Designing a nanobody against holo-[acyl-carrier-protein] synthase

How can a binder cover oily side chains while also satisfying the charges around them? This mostly helical site on holo-[acyl-carrier-protein] synthase from the Microgenomates group poses that problem, with phenylalanine, isoleucine and tryptophan lying among arginines, aspartates and other polar residues. All structures and outcomes here are computed, so a prediction settles each comparison rather than an experiment.

Target sequence: MKIACGVDLVYLPRFKKSLKNGGDNFLRRIYHDKELKKTDTAHLAGIFAAKEAVIKALSLPVDSWQDISIDYKSNGAPEVKILSLKSSILNHSLSISHDGNYVIAQFTALY

Starting nanobody: QVQLVESGGGLVQAGGSLRLSCAASGSISGAGEMGWYRQAPGKQRELVAAITGGGRTHYADSVKGRFTISRDNAKNTVYLQMNSLKPGDTAVYYCNLWRIIRGEYYEYWGQGTQVTVSS

The two are predicted to dock like this:
Amino acid sequence: MKIACGVDLVYLPRFKKSLKNGGDNFLRRIYHDKELKKTDTAHLAGIFAAKEAVIKALSLPVDSWQDISIDYKSNGAPEVKILSLKSSILNHSLSISHDGNYVIAQFTALY
Amino acid sequence: QVQLVESGGGLVQAGGSLRLSCAASGSISGAGEMGWYRQAPGKQRELVAAITGGGRTHYADSVKGRFTISRDNAKNTVYLQMNSLKPGDTAVYYCNLWRIIRGEYYEYWGQGTQVTVSS
């Protein structure tokens, strides 16, 4: 039994600049269509941070954003699905927090 | 800081094959998606094929089954094997690299290589 953890911190003004500079290419490479229902910077940065945390925790390729899907429960809690990974993960959890100009995501997996 | 240099273009008969190469110079450390776009006279530039650092590929419908993209991360080089070429494949082919590093977007283009398919 092993534990994996990943965290990512995103500075919103820098992320907003990347959204502007990358445009549709940035969006198409990182997000699934269903993740783009809300397009405010904080929301998109939260999803990006979550995907980065998963990639770090599981040592996925650095550009694997499309292999990860983020959704939300009715109570607002985030859920993650890893589309490229076989089910050797016993359990996992994702949390996303926002404060001021920052978004942080933490992903933990037991496998 | 990153330069992309295409090679392998030229004139070929319909039904023939060509292999394009794109070498990236500079420090790109295996990250980022590389790909090929093409632009025919009077048309907009369109994606042909793309490959991630991890090897996941994507193709335009018009080239599926005929073109194969591959990548040699040790040489920072991407290849496009073009088989069963048609006159409609005639275009300037551009190499592209983009990546996101620490939340910042970077994109680079080559100067292009001409592919001409005669009937």

Numbering runs sequentially along each chain, without an antibody scheme. Edited residues always belong to the binder, and the partners they touch belong to the target. Each variant is made from the best design so far and compared with it.

1. What happens on changing isoleucine 100 to leucine and tyrosine 105 to arginine in the binder's CDR3 loop? Ile100 rests against the target's Phe26, Ile30 and Trp65, and Tyr105 against Asn21, Gly22 and Phe26. Result: The variant comes out behind in the prediction. The model cannot place it reliably, so there are no new contacts to explain why.

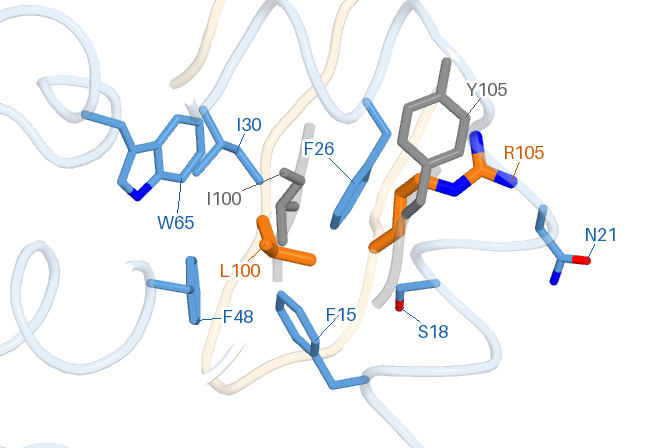
Isoleucine 100 to leucine and tyrosine 105 to arginine near target Phe26 and Trp65, with old side chains gray, new ones orange and target residues blue. In every panel, a dashed line is a polar contact in that particular model; the description keeps to bonds found in a majority of the models.

2. How does the binder fare with threonine 52 to proline, arginine 56 to tryptophan, glutamate 104 to leucine and tyrosine 105 to alanine? In CDR2, Thr52 touches Asp63 and Arg56 forms a salt bridge with Asp67; in CDR3, Glu104 meets Arg14 and Tyr105 covers Phe26. Result: Predicted affinity decreases, and the binding geometry is uncertain. Losing both a charge pair and a broad ring may contribute.

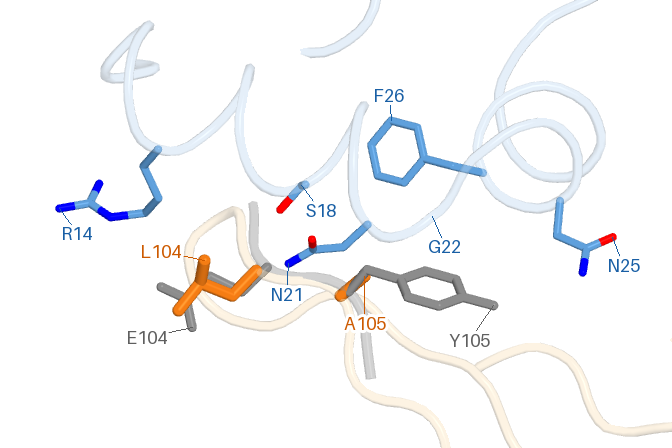
Tyrosine 105 to alanine and glutamate 104 to leucine, with target Arg14, Asn21 and Phe26.

3. What about glycine 32 to tyrosine, threonine 52 to arginine, isoleucine 100 to phenylalanine and tyrosine 105 to arginine? Gly32, in CDR1, grazes Asp63 and Thr52 lies against it, while the other two share Phe26. Result: This variant is inferior by the score and has no dependable placement. Three side chains grow considerably, so crowding is possible.

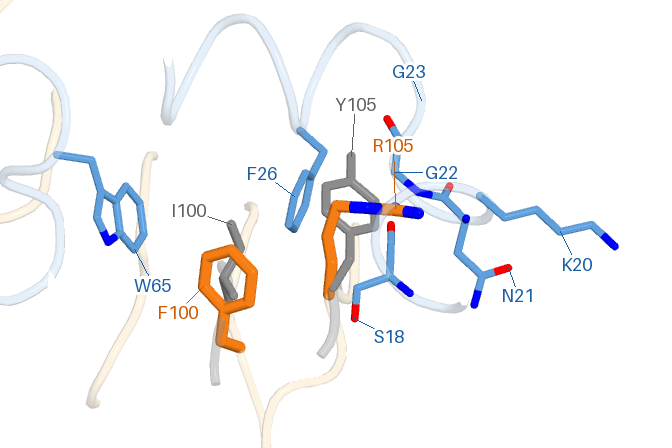
Tyrosine 105 to arginine and isoleucine 100 to phenylalanine, overlaid on the earlier design's pose near target Asn21, Phe26 and Trp65.

4. What follows from isoleucine 100 to arginine with tyrosine 105 to arginine? Both original residues lean on the target's Phe26. Result: The variant is less likely to bind, by the model. Its contacts are unresolved, but positive charges plausibly suit an oily patch bordered by arginines poorly.

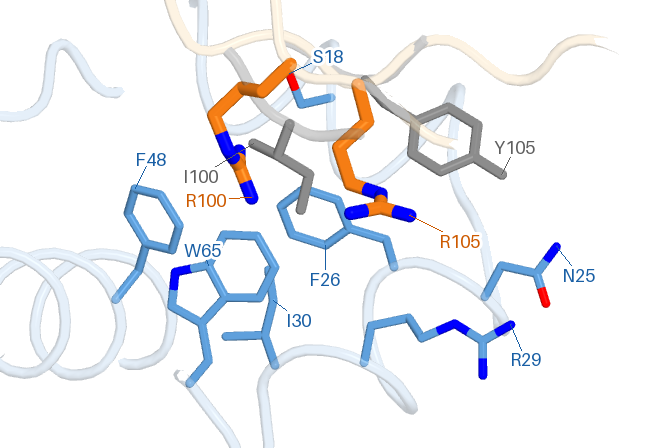
Tyrosine 105 to arginine and isoleucine 100 to arginine, overlaid on the earlier design's pose near target Phe26, Arg29 and Trp65.

5. How do threonine 52 to glutamine, glycine 54 to valine, arginine 56 to glycine and tyrosine 105 to arginine play out? Thr52 meets Asp63, Gly54 skims Pro61 and Asp63, Arg56 pairs with Asp67, and Tyr105 covers Phe26. Result: The combination is computed to be unfavorable. No trustworthy arrangement emerges, though removing the salt bridge is one candidate cause.

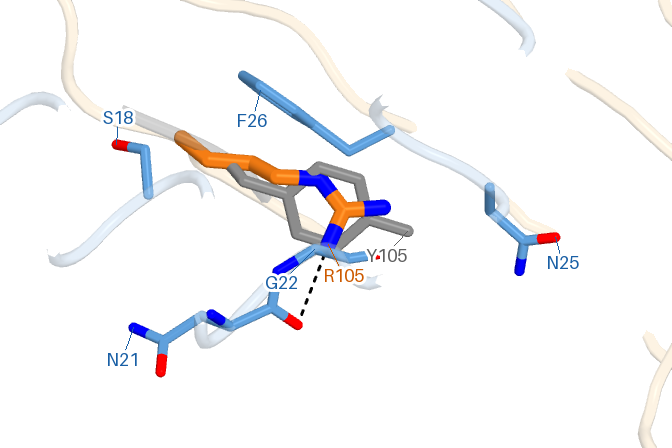
Tyrosine 105 to arginine, with target Asn21, Gly22 and Phe26.

6. What does threonine 52 to serine do alone? Thr52 sits against Asp63, and serine keeps its hydroxyl while dropping a methyl group. Result: The prediction is about level, and the starting design stays. The methyl may matter little, although the variant's uncertain placement limits that inference.

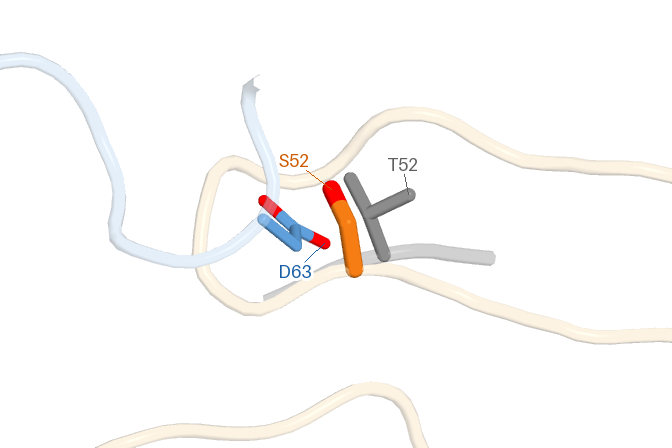
Threonine 52 to serine beside target Asp63.

7. Where do glycine 53 to threonine and tyrosine 105 to leucine lead? Gly53 makes a backbone hydrogen bond to Asp63, and Tyr105 lies over Asn21, Gly22 and Phe26. Result: Predicted affinity increases, and both edits carry forward. Thr53 keeps the backbone bond and adds a side-chain hydrogen bond to Asp63. Leu105 settles against Ser18 and Asn21, with a backbone hydrogen bond to Ser18. Elsewhere, binder Glu33 gains a backbone bond to Asp63, and binder Arg56 reaches Gln66. A hydroxyl suits a carboxylate, and leucine may fit the helix more closely, but neither edit can take the credit alone.

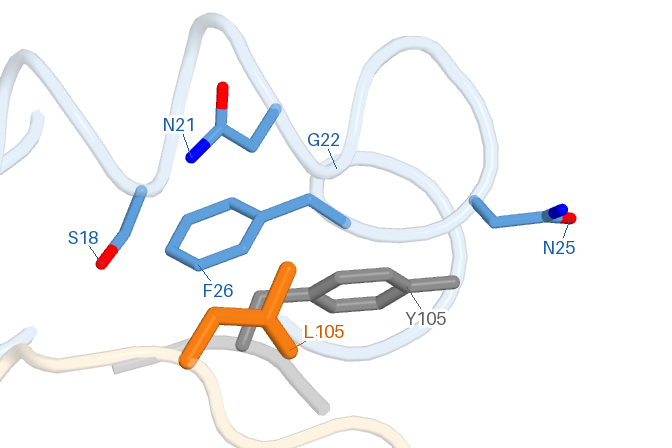
Tyrosine 105 to leucine, with target Ser18, Asn21 and Phe26.

8. What comes of glycine 32 to alanine and isoleucine 100 to aspartate? Gly32 brushes Asp63, while Ile100 now contacts Phe26, Ile30, Phe48 and Trp65. Result: The variant falls far behind in the prediction, with no reliable pose. A likely reason is the cost of stripping water from a carboxylate to bury it among hydrophobic groups, though the alanine may contribute.

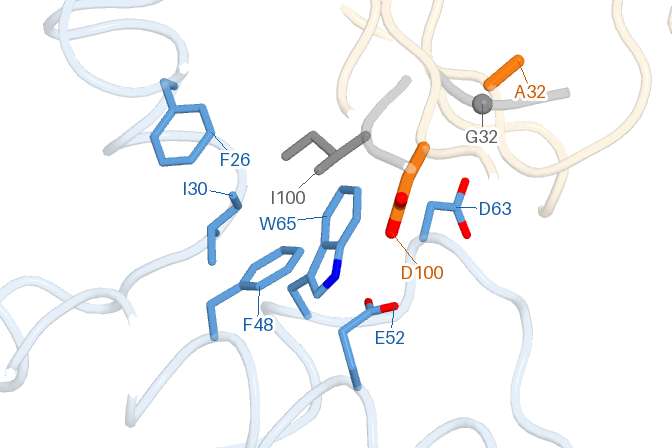
Isoleucine 100 to aspartate and glycine 32 to alanine, with target Phe26, Phe48, Asp63 and Trp65.

9. How does the interface respond to tryptophan 98 to phenylalanine? This CDR3 ring touches Phe26, Arg29 and Trp65. Result: Predicted affinity is essentially unchanged, and the edit is not kept. Phe98 retains Phe26 and Arg29 but loses Trp65, while the binder's framework Tyr37 gains contact with Asn25. A smaller ring appears sufficient.

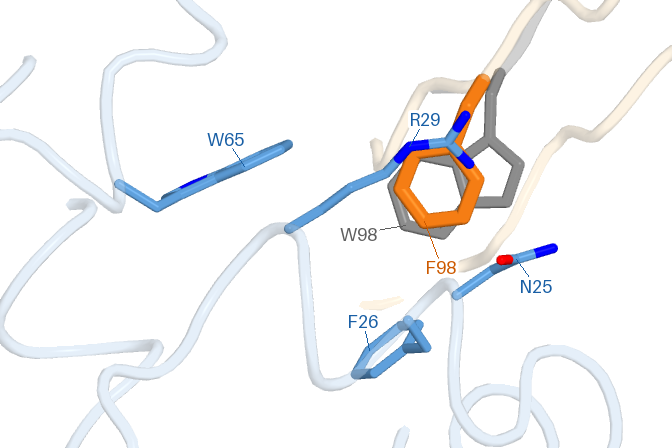
Tryptophan 98 to phenylalanine, with target Asn25, Phe26, Arg29 and Trp65.

10. What of threonine 52 to isoleucine, threonine 53 to isoleucine, isoleucine 100 to phenylalanine and glycine 103 to arginine? Both threonines engage Asp63, Ile100 occupies the hydrophobic patch, and Gly103 has a backbone hydrogen bond to Ser18. Result: By the model, binding is less likely, and the geometry is unclear. Isoleucine cannot supply the hydroxyl of Thr53, and the added CDR3 bulk may also interfere.

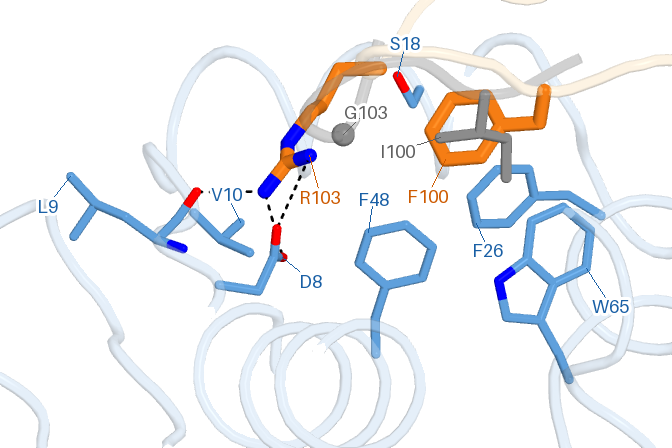
Isoleucine 100 to phenylalanine and glycine 103 to arginine, with target Ser18, Phe26, Phe48 and Trp65.

11. What is the effect of leucine 105 to phenylalanine? Leu105 touches Ser18 and Asn21 and makes a backbone bond to Ser18. Result: The edit is computed to be unfavorable. Phe105 gives up those contacts and meets Gly22 instead, suggesting that a rigid ring cannot settle where branched leucine does.

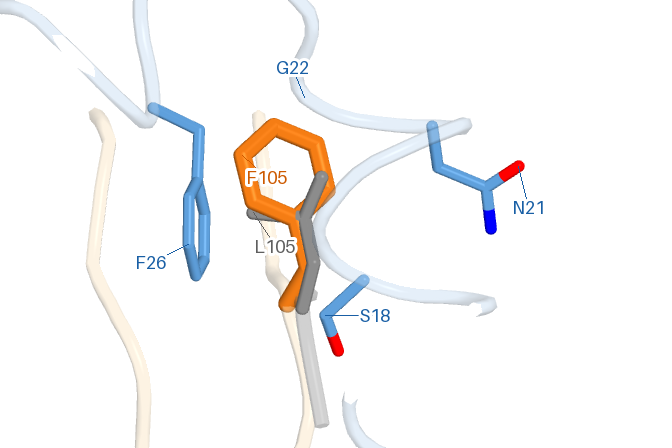
Leucine 105 to phenylalanine, with target Ser18, Asn21 and Gly22.

12. How does a variant fare with glycine 54 to aspartate, arginine 102 to leucine, glutamate 104 to glutamine and leucine 105 to methionine? Gly54 lightly touches Pro61 and Asp63, and Leu105 meets Ser18 and Asn21. Target Arg14 has a backbone bond with Arg102 and a salt bridge with Glu104. Result: Predicted affinity decreases sharply, and the contacts cannot be read with confidence. Neutralizing Glu104 and putting an acid near Asp63 could both be costly.

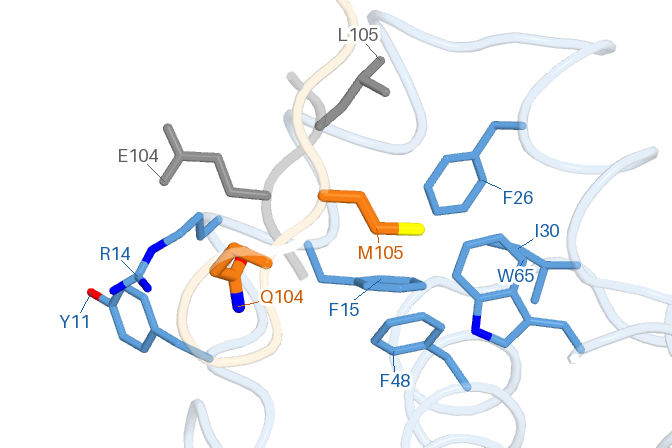
Leucine 105 to methionine and glutamate 104 to glutamine, with target Arg14, Phe15 and Phe26.

13. What happens with glutamate 33 to glutamine, arginine 56 to threonine, tryptophan 98 to tyrosine and glutamate 104 to histidine? Glu33 pairs with Arg28 and Arg29, Arg56 with Asp67, and Glu104 with Arg14, while Trp98 lies against Phe26, Arg29 and Trp65. Result: The variant is far inferior by the score. Its placement is doubtful, but removing these charge pairs together is a plausible cause.

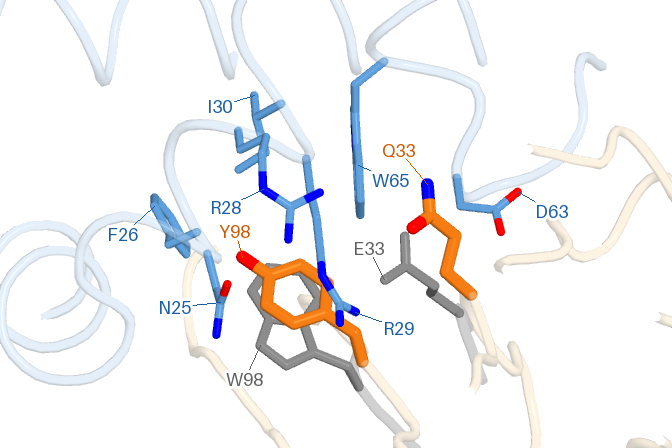
Glutamate 33 to glutamine and tryptophan 98 to tyrosine, with target Arg28, Arg29 and Trp65.

14. What do alanine 31 to phenylalanine and glycine 32 to serine do in CDR1? The originals graze Val62 and Asp63, respectively. Result: The pair comes out behind in the prediction. Phe31 still only skims Val62, and Ser32 presses against Asp63 and Trp65. Meanwhile, binder Glu33 loses its backbone bond to Asp63 and binder Trp98 loses Phe26, so the new contacts may displace more useful ones.

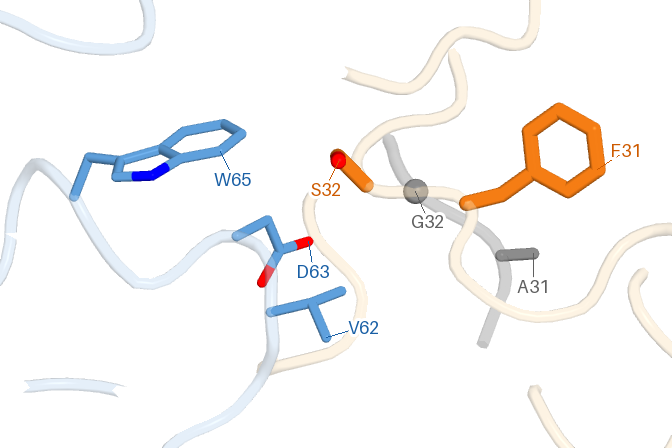
Glycine 32 to serine and alanine 31 to phenylalanine, with target Val62, Asp63 and Trp65.

15. How does isoleucine 100 to valine compare? Ile100 sits among Phe26, Ile30, Phe48 and Trp65. Result: Valine is superior by the score and is kept. It retains the aromatic partners but loses Ile30, so the contacts alone do not explain the gain. Perhaps the shorter branched side chain fits with less strain.

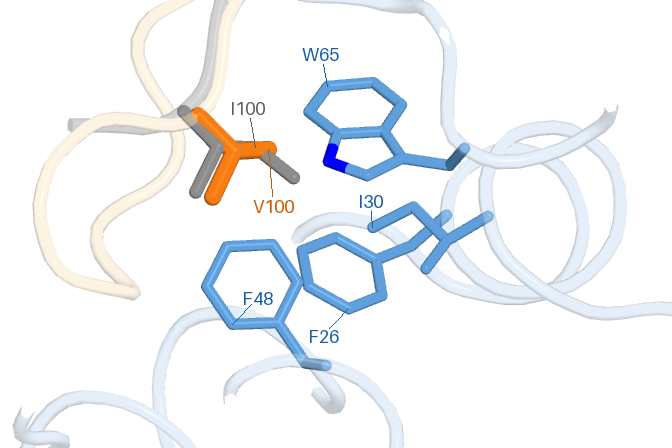
Isoleucine 100 to valine, with target Phe26, Ile30, Phe48 and Trp65.

16. What follows from glutamate 33 to valine, histidine 58 to aspartate, tryptophan 98 to phenylalanine and arginine 102 to glycine? Glu33 now pairs with Arg29 and has a backbone bond to Asp63, while His58 has no steady partner. Trp98 touches Phe26, Arg29 and Trp65, and Arg102 brushes Arg14. Result: The variant comes out far ahead in the prediction, and all four edits carry forward. Asp58 forms salt bridges with Arg28 and Arg29. Val33 rests against Arg29 and Asp63 and keeps the backbone bond, Phe98 adds Ile30 to the old ring's partners, and Gly102 remains marginal. Binder Tyr37 trades a hydrogen bond to Arg29 for contact with Asn25, and binder Thr53 loses touch with Pro61. The binder's Leu47 reaches Arg28, and its Glu107 hydrogen-bonds to Asn25. Moving the negative charge from position 33 to 58 may serve the arginines better, but no variant isolates that effect.

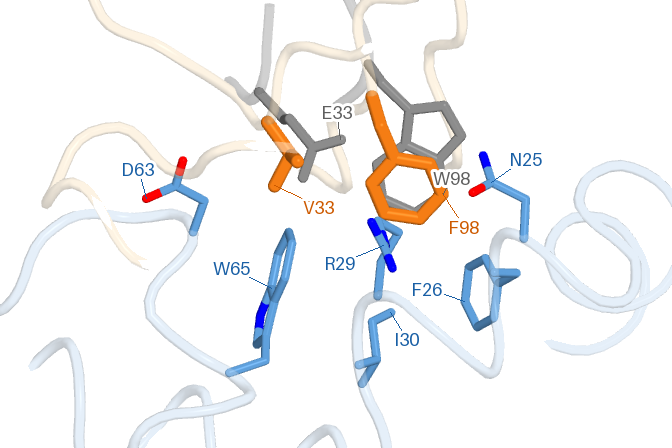
Tryptophan 98 to phenylalanine and glutamate 33 to valine, with target Arg29, Ile30, Asp63 and Trp65.

17. What about aspartate 58 to serine, phenylalanine 98 to methionine, glycine 103 to arginine and leucine 105 to methionine? Asp58 pairs with Arg28 and Arg29, Phe98 covers the hydrophobic patch, and Gly103 and Leu105 have backbone bonds to Ser18. Result: The variant is much less likely to bind, by the model, and is not kept. With no credible pose to inspect, the lost charge and lost ring are only suspects.

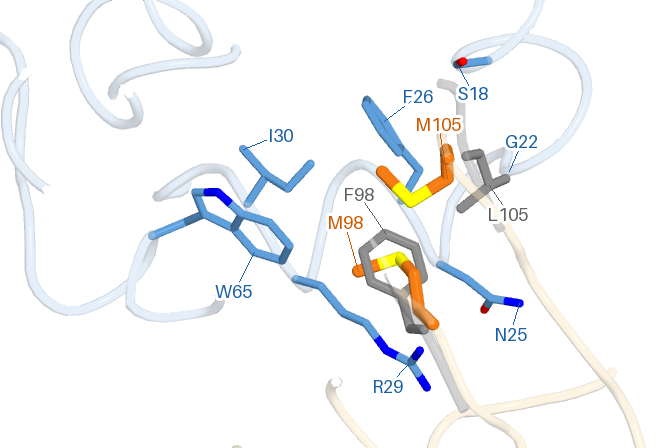
Phenylalanine 98 to methionine and leucine 105 to methionine, with target Ser18, Phe26, Arg29 and Trp65.

The best design overall is variant 16, far ahead of the start in the prediction and with a confidently modelled interface. It differs from the starting nanobody by Val33, Thr53, Asp58, Phe98, Val100, Gly102 and Leu105.

Final sequence: QVQLVESGGGLVQAGGSLRLSCAASGSISGAGVMGWYRQAPGKQRELVAAITTGGRTDYADSVKGRFTISRDNAKNTVYLQMNSLKPGDTAVYYCNLFRVIGGELYEYWGQGTQVTVSS

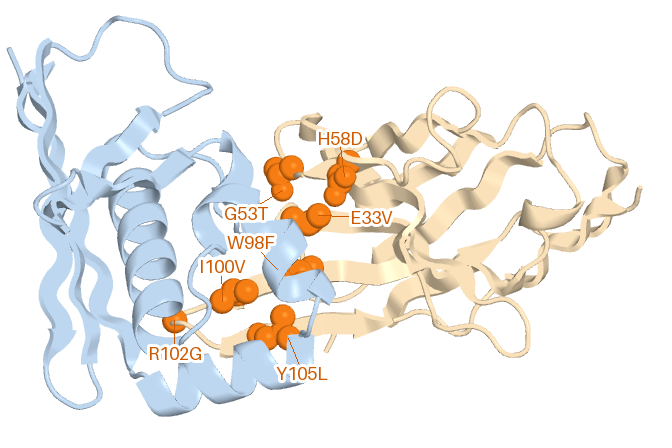
The whole final complex, with the target pale blue, the binder pale orange and side chains that differ from the start as orange spheres.

What does this target want? The predictions favor compact hydrophobic side chains over its Phe26, Ile30, Phe48 and Trp65: an aromatic ring at binder position 98 and valine at 100. Beside target Ser18 and Asn21, they prefer leucine to phenylalanine at 105, where the backbone joins binder Gly103 in bonding to Ser18.

Around that center, they favor matched polar partners: binder Thr53 for target Asp63, Arg56 for Asp67, and Asp58 for Arg28 and Arg29, with binder Val33 alongside. These preferences rest on combined edits and are less certain. The predictions argue against variants that put charge or bulk at position 100, enlarge positions 31 and 32 together, or remove salt bridges without replacing them.